The target is a helix-turn-helix domain-containing protein, and the sequence used here may be just one domain of it. Its binding site spans two helices, the turn between them and a further helix near the C-terminus, with a hydrophobic patch bordered by charged side chains and exposed backbone.

Target sequence: MTTHYRRHHRSPKDELLPLTVVLDELGITRASWYRWRNRGLGPKVHRLPNGHLRVRRSELDSFLREMEES

The binder is a 120-residue nanobody (VHH) with this starting sequence: EVQLVESGGGLVQPGGSLTLSCAASGSLSSIRLLAWYRQAPGKKRELVAEIFGRKLTEYMDSVKGRFTISRDNAKNSVYLQMNSLRAEDTAVYYCAARGRGGSSGGQDHWGQGTLVTVSS

Backbone model:
């Protein structure tokens, strides 16, 4: 299993998305987003040193795929 | 671009049931987040229930176990099944949808509402 060594796995399009972009792509409200977070739901979130929230493209896409499969 | 029309409201006794329907003029297939809100006289509009995709649902605490939101994309409709109704459920109920491209973080499309009155 080669995913343990991720130095060559990095996608050139796996950018960190700001929350406004994430909400638009999900098609949800900010209120719904925070309700999800309070339940431990939603894509993985990265907090920058300045406190801003980010979501990786791959993590957002994985979340949407999971919602369609279950 | 989508227009929403609620129906199914009316007068019902405590403990009764109603099914609210919301018909969309456009396709709901591209709309992931659909919701029912309500507004009682003198109160702010509040979320009652929402559904993301086919099955991820949220309910306000006071309606959990009594109300069920569902959607049927083939019929361009969203529903709210309301059971064990109480006087406190009296309100105008609104169907809402999150459109594309909004930066406000709120719902973009609203129906005109349907009145539910729970009274003995």
């Amino acid at each position: 299993m080669t995913t343990h060594y991720r130095r060559h796995h990095r996608s050139p399009k796996d950018e960190l998305l700001p929350l406004t972009v994430v909400l638009d792509e999900l098609g949800i409200t900010r209120a719904s987003w925070y309700r999800w977070r309070n339940r431990g739901l939603g894509p993985k979130v990265h907090r920058l040193p300045n406190g801003h929230l980010r979501v990786r493209r791959s993590e957002l896409d994985s979340f949407l795929r999971e919602m369609e499969e279950s | 671009e989508v227009q929403l029309v609620e129906s199914g409201g009316g007068l019902v006794q405590p403990g009764g049931s109603l099914t609210l329907s919301c018909a969309a003029s456009g396709s709901l297939s591209s709309i992931r987040l659909l919701a029912w809100y309500r507004q009682a006289p003198g109160k702010k509009r509040e979320l009652v229930a929402e559904i993301f995709g086919r099955k991820l649902t949220e309910y306000m605490d006071s309606v959990k176990g009594r109300f069920t939101i569902s959607r049927d994309n083939a019929k361009n409709s969203v529903y709210l099944q309301m059971n064990s109704l109480r006087a406190e459920d009296t309100a105008v109920y609104y169907c809402a949808a999150r459109g594309r491209g909004g930066s406000s973080g709120g719902q973009d499309h609203w129906g005109q509402g349907t009145l539910v009155t729970v009274s003995s």

All structures and outcomes here are computed predictions, and none has been tested experimentally. Numbering is sequential along each chain and follows no antibody scheme. Target residues are always labelled as such, and all others belong to the nanobody.

In the starting design, F52 and L56 of CDR2 cover the hydrophobic patch around target W36 and M67, while E50 and E58 form salt bridges with target R35 and R39, respectively. CDR1 and CDR3 meet the stretch from target D24 to T29, which runs into the turn. Each variant is made from the best design so far and compared with it.

As a result of F52->V and K55->V in CDR2, much of the predicted affinity is lost. F52 lies against target L26, I28, W36, F63 and M67, whereas K55 only grazes target M67. The variant cannot be placed reliably, so its contacts are unknown. Valine is probably too small to stand in for the ring, though the two mutations are not tested separately.

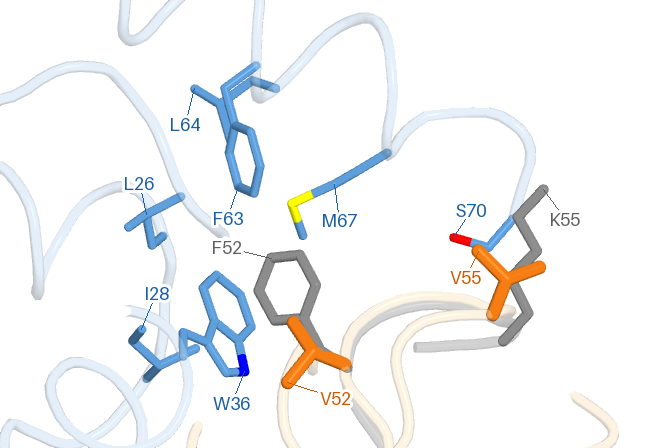
F52->V and K55->V near target L26, I28, W36, F63 and M67, with old side chains in gray, new ones in orange and target residues in blue. Here and below, any dashes link polar atoms that lie close in one sampled model; the text counts only contacts that most of the models share.

In a word, the prediction for R98->K in CDR3 is better. Both side chains rest on the target's turn at G27, I28 and T29, and both are positive, so the contacts do not explain the gain. This variant becomes the best design so far.

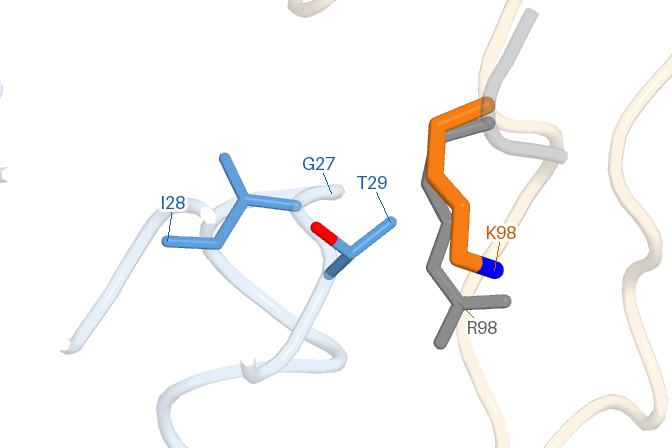
R98->K beside target G27, I28 and T29.

R32->L in CDR1, compared with the best design so far, is predicted to reduce affinity sharply. Arginine hydrogen-bonds to the backbone of target E25 and L26 and leans on target L64. A leucine side chain cannot make those bonds, and it only brushes target L26, L64 and E68. Framework L47 also loses its contact with target R35, and G101 its bond to target D24, suggesting that a polar anchor here helps seat the whole nanobody.

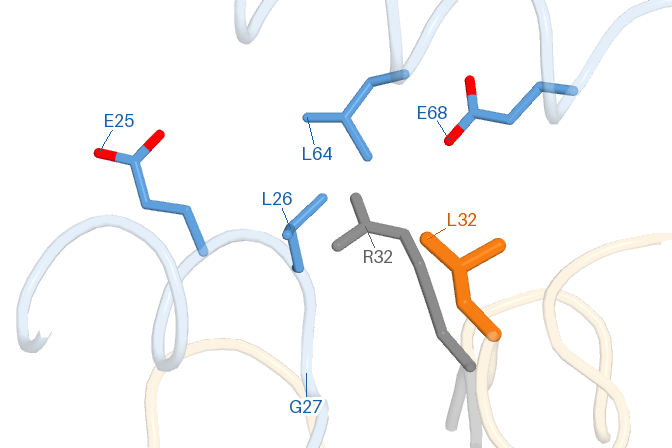
R32->L with target E25, L26, L64 and E68.

With R54->A in CDR2, predicted affinity is neither gained nor lost. Arginine has only glancing contact with target E68 and S70, and alanine with target M67, so there seems to be little to lose at this edge of the site. R54 stays.

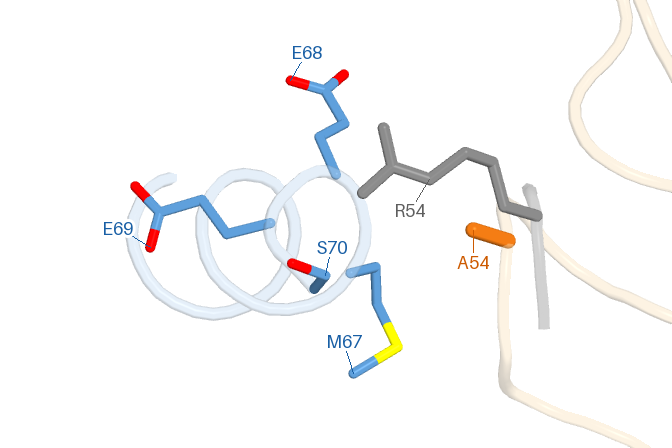
R54->A next to target residues M67 to S70.

For K55->E and E58->K in CDR2 together with S103->Y in CDR3, the computed verdict is far worse. Neither K55 nor S103 has a steady partner beforehand, but E58 lies against target R35 and R39 and forms a salt bridge with the latter. No dependable pose emerges for the variant. Repulsion between the new lysine and those arginines is a plausible cause, although the other mutations may contribute.

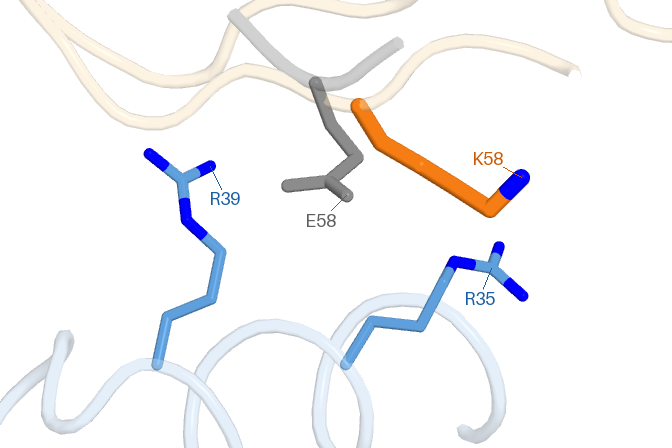
E58->K with target R35 and R39.

K98->L and G101->Y, both in CDR3, are predicted to weaken binding greatly. They replace the lysine on the target's turn and a glycine whose backbone hydrogen-bonds to target D24, and the resulting complex is too uncertain to read. Tyrosine may crowd the loop or restrict its shape, or leucine may suit the turn poorly.

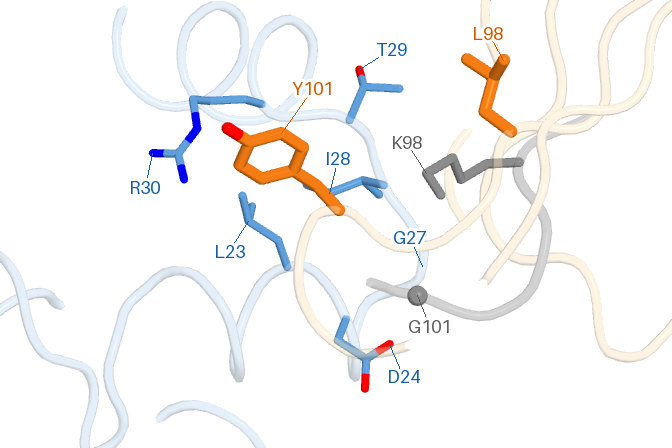
G101->Y and K98->L laid onto the earlier design's pose, near target L23, D24 and G27 to R30.

As a result of K98->R and D108->T in CDR3, modelled affinity is lost. Position 98 keeps its contacts with the turn, and position 108 has no stable contact either way. R54 and K55 gain bonds to the backbone of target M67 and E66, while R32 loses its bond to target L26 and G101 its bond to target D24. The decline agrees with the earlier preference for lysine at 98, though D108->T is not isolated.

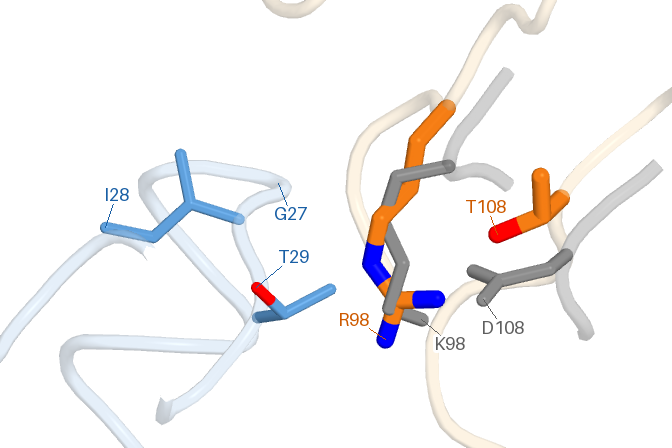
K98->R and D108->T, shown with target G27, I28 and T29.

Summed up in a word, the prediction for I31->M in CDR1, E58->V in CDR2 and K98->R in CDR3 is better. Position 31 makes no steady contact before or after, and R98 covers the same turn as lysine. V58 gives up the salt bridge but still touches target R39. Elsewhere, E50 gains a hydrogen bond to target W36, and R54 pairs backbone to backbone with target M67 and rests on target E68. The bonds from R32 to target L26 and from T57 to target R39 disappear.

The salt bridge at 58 is evidently dispensable, and a small resettling of CDR2 may account for the gain, but no single mutation can take the credit. All three are carried forward.

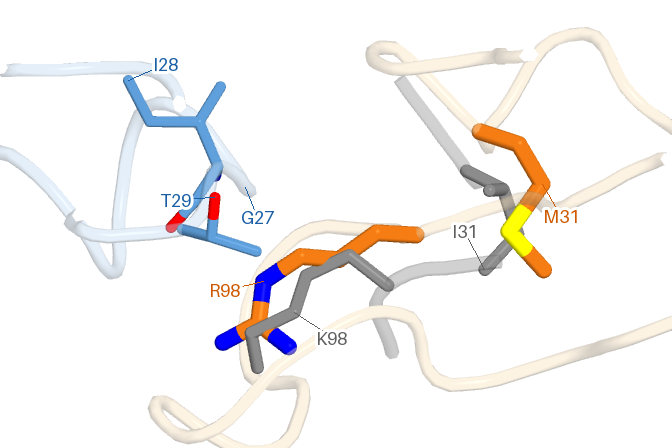
K98->R and I31->M, shown with target G27, I28 and T29.

L56->V in CDR2 with R98->L and G99->T in CDR3 is expected to reduce affinity severely. The shorter V56 still meets target W36, F63 and M67 but no longer reaches target L41. L98 keeps only a trace of contact with the turn, at target G27, which position 99 skims both before and after. R54 also loses its hold on target E68. Packing thins on two sides of the site at once, and the losses may add up.

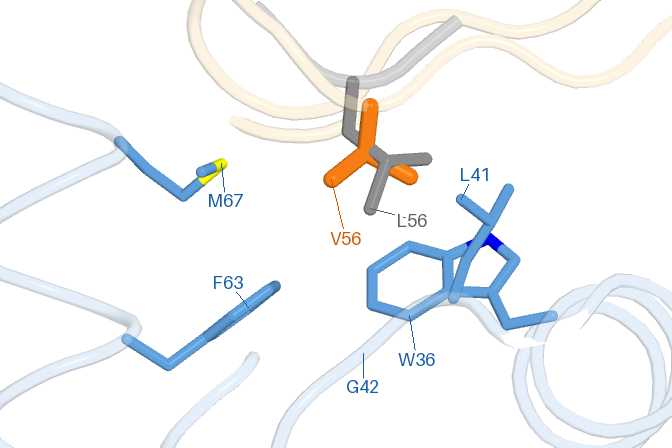
L56->V among target W36, L41, F63 and M67.

With R98->Y, computed affinity neither rises nor falls. Tyrosine keeps the contact with target T29 and drops those with target G27 and I28, which suggests that arginine's wider coverage of the turn is worth little. The mutation is not kept.

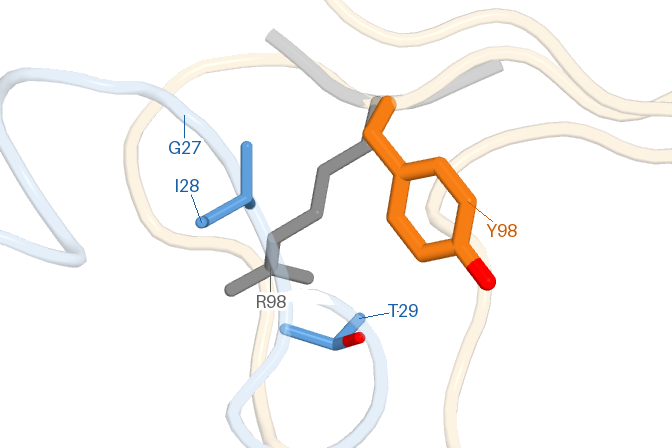
R98->Y beside target G27, I28 and T29.

The one-word prediction for R32->S in CDR1 with G102->Q in CDR3 is neutral. Arginine's bond to the backbone of target E25 and its contact with target L64 give way to a serine bond to the backbone of target L26. Position 102 still only grazes target D24. K55 now meets target E66, and R100 touches target L26 and forms a salt bridge with target E68. Serine may be tolerated where leucine is not because it can still bond to the backbone, though the new contacts could also compensate. The best design so far is unchanged.

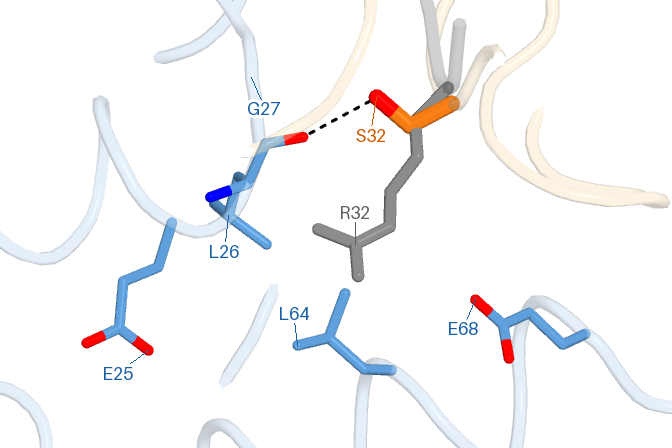
R32->S with target E25, L26, L64 and E68.

M31->E, R54->G and D108->T, one in each CDR, are predicted to preserve affinity. Positions 31 and 108 remain without steady partners. Glycine loses arginine's contacts with target E68 and S70 but keeps the backbone pairing with target M67, which needs no side chain. As with R54->A, the side chain appears to matter little, and none of these mutations is adopted.

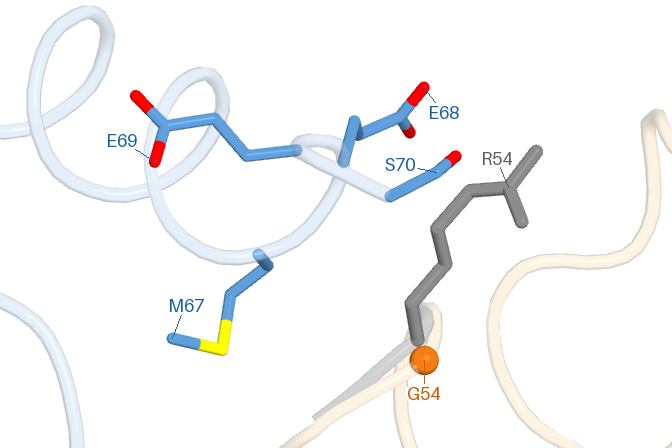
R54->G next to target residues M67 to S70.

As a result of F52->L, G53->E and Y59->R in CDR2, a great deal of predicted affinity is lost. Leucine retains target W36 and F63 but lets go of target L26, I28, L64 and M67. E53 reaches target M67 while bringing its negative charge close to target E68, and R59 lacks the backbone bond that Y59 makes to target R39. R54 also detaches from target M67 and E68, although R32 and V58 pick up some packing. Poorer coverage of the hydrophobic patch and charge repulsion are both likely contributors.

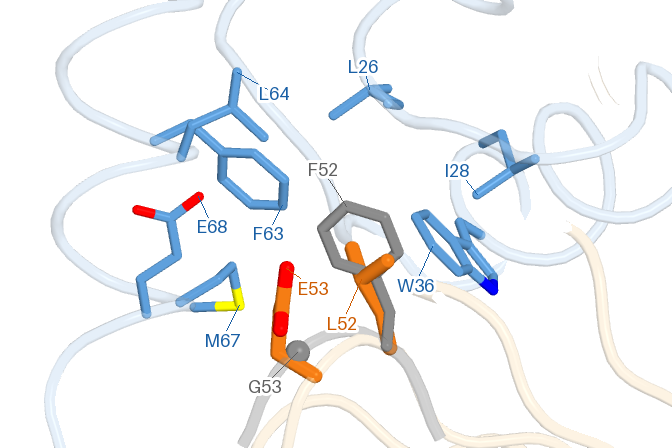
F52->L and G53->E with target L26, I28, W36, F63, M67 and E68.

In a word, R32->K in CDR1 with F52->W in CDR2 is modelled as worse. Tryptophan keeps all of phenylalanine's partners and adds a hydrogen bond to the backbone of target L26. Lysine trades arginine's contacts with target E25 and L64 for a salt bridge with target E68. K55 gains target S70, but R54 comes away from target M67 and E68. The larger ring may displace CDR2, or the missing backbone bond from position 32 may be the cost.

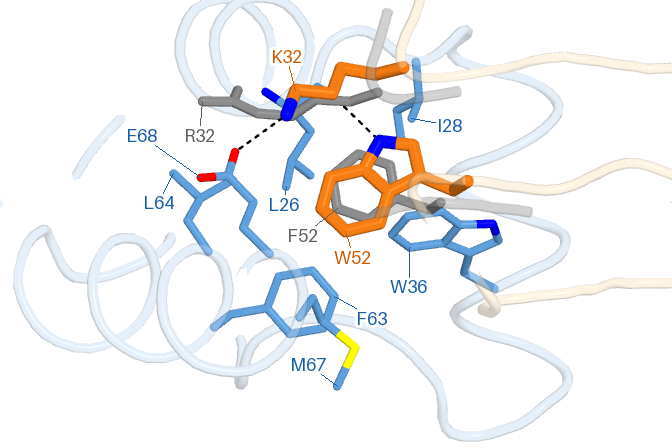
F52->W and R32->K with target L26, W36, L64, M67 and E68.

R98->S, compared with the best design so far, is predicted to preserve affinity. Serine is too short to cover the turn and just skims target G27. Like the tyrosine variant, this implies that arginine's packing adds little, and R98 stays in place.

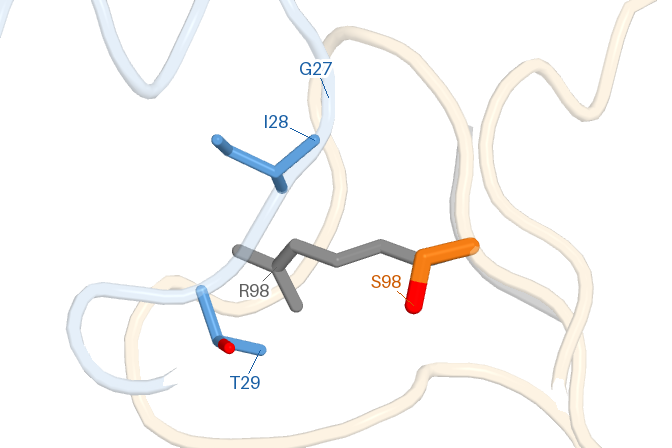
R98->S beside target G27, I28 and T29.

With Y59->R in CDR2 and G106->A in CDR3, expected affinity is neither gained nor lost. The backbone bond from position 59 to target R39 survives the change of side chain. Position 106 shifts its faint contact from target T29 to target D24, and R54 loses a bond to the backbone of target E68. Neither mutation is kept, but the result points to F52->L or G53->E as the likelier problem in the earlier variant containing Y59->R.

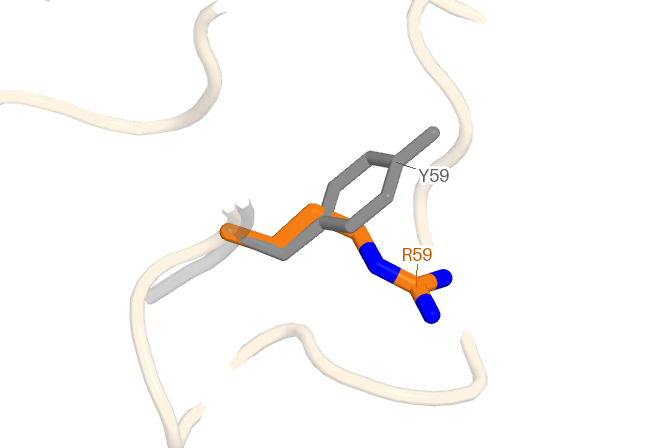
Y59->R, with no target residue close enough to be drawn.

For G53->A in CDR2 with R98->K in CDR3, the computed verdict is better. Alanine's methyl group settles against target M67, which glycine hardly reaches, and lysine keeps the contacts with the turn. R32 regains its bond to the backbone of target L26, and S104 now meets target L23 and pairs backbone to backbone with target R30, while Y59 loses its bond to target R39. The extra hydrophobic contact plausibly helps, but R98->K is already favorable alone in the starting design, so alanine's share is uncertain. Both mutations are carried forward.

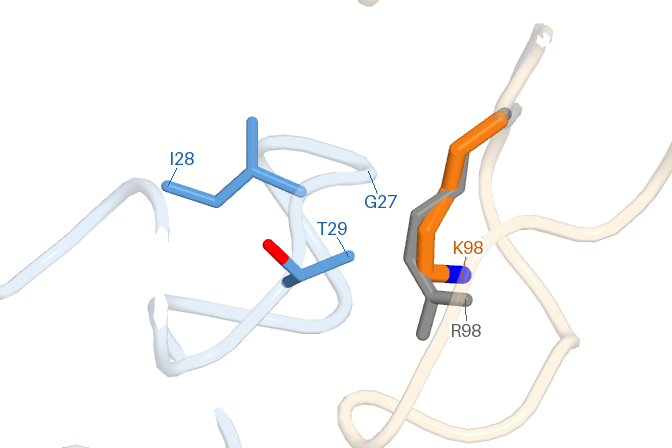
R98->K with target G27, I28 and T29.

L33->Y in CDR1 with E50->R in CDR2 is predicted to reduce affinity drastically. L33 sits on target I28, and E50 hydrogen-bonds to target S32 and W36 and forms a salt bridge with target R35. The variant has no trustworthy pose. Arginine would put a positive charge opposite target R35, and tyrosine may be too bulky beside target I28, so either could be responsible.

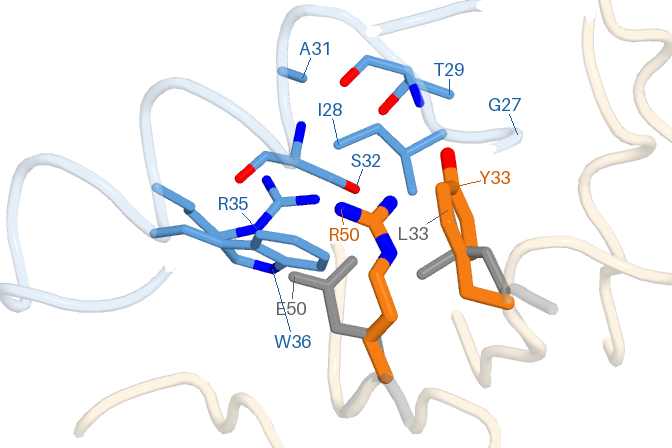
E50->R and L33->Y laid onto the earlier design's pose, near target I28, S32, R35 and W36.

The best design overall carries I31->M, G53->A, E58->V and R98->K. It is predicted to bind far better than the starting design, and its interface is modelled with confidence.

Final sequence: EVQLVESGGGLVQPGGSLTLSCAASGSLSSMRLLAWYRQAPGKKRELVAEIFARKLTVYMDSVKGRFTISRDNAKNSVYLQMNSLRAEDTAVYYCAAKGRGGSSGGQDHWGQGTLVTVSS

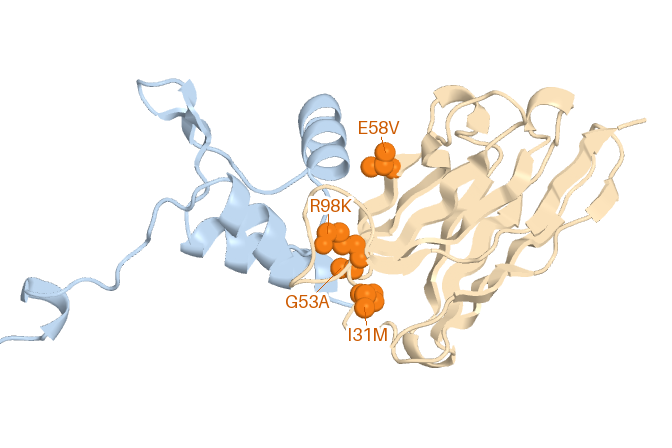
The whole final complex, with the target in pale blue, the nanobody in pale orange and the side chains that differ from the start as orange spheres.

Against this target, the predictions favor a CDR2 that fits closely over the hydrophobic patch formed by target L26, I28, W36, L41, F63, L64 and M67. That means phenylalanine at 52 and leucine at 56, with a small residue such as alanine at 53, supported by L33 from CDR1. Around the patch, they favor glutamate at 50 facing target S32, R35 and W36, and a side chain at 32, arginine or possibly serine, that can hydrogen-bond to the backbone of target E25 or L26. Valine serves at 58 without a salt bridge. Lysine is preferred at 98 on the turn, where arginine, tyrosine and serine rank about equally. Positions 54 and 59 bond through their backbones and tolerate other side chains, while the best design keeps glycine at 101 for its backbone bond to target D24.

The clearest thing to avoid is leucine at 32, which sharply lowers predicted affinity on its own. The other cautions come from combined mutations and are less certain: smaller or larger residues at 52, a shorter one at 56, leucine at 98, tyrosine at 33 or 101, a negative charge at 53 near target E68, and a positive charge at 50 or 58 opposite target R35 and R39.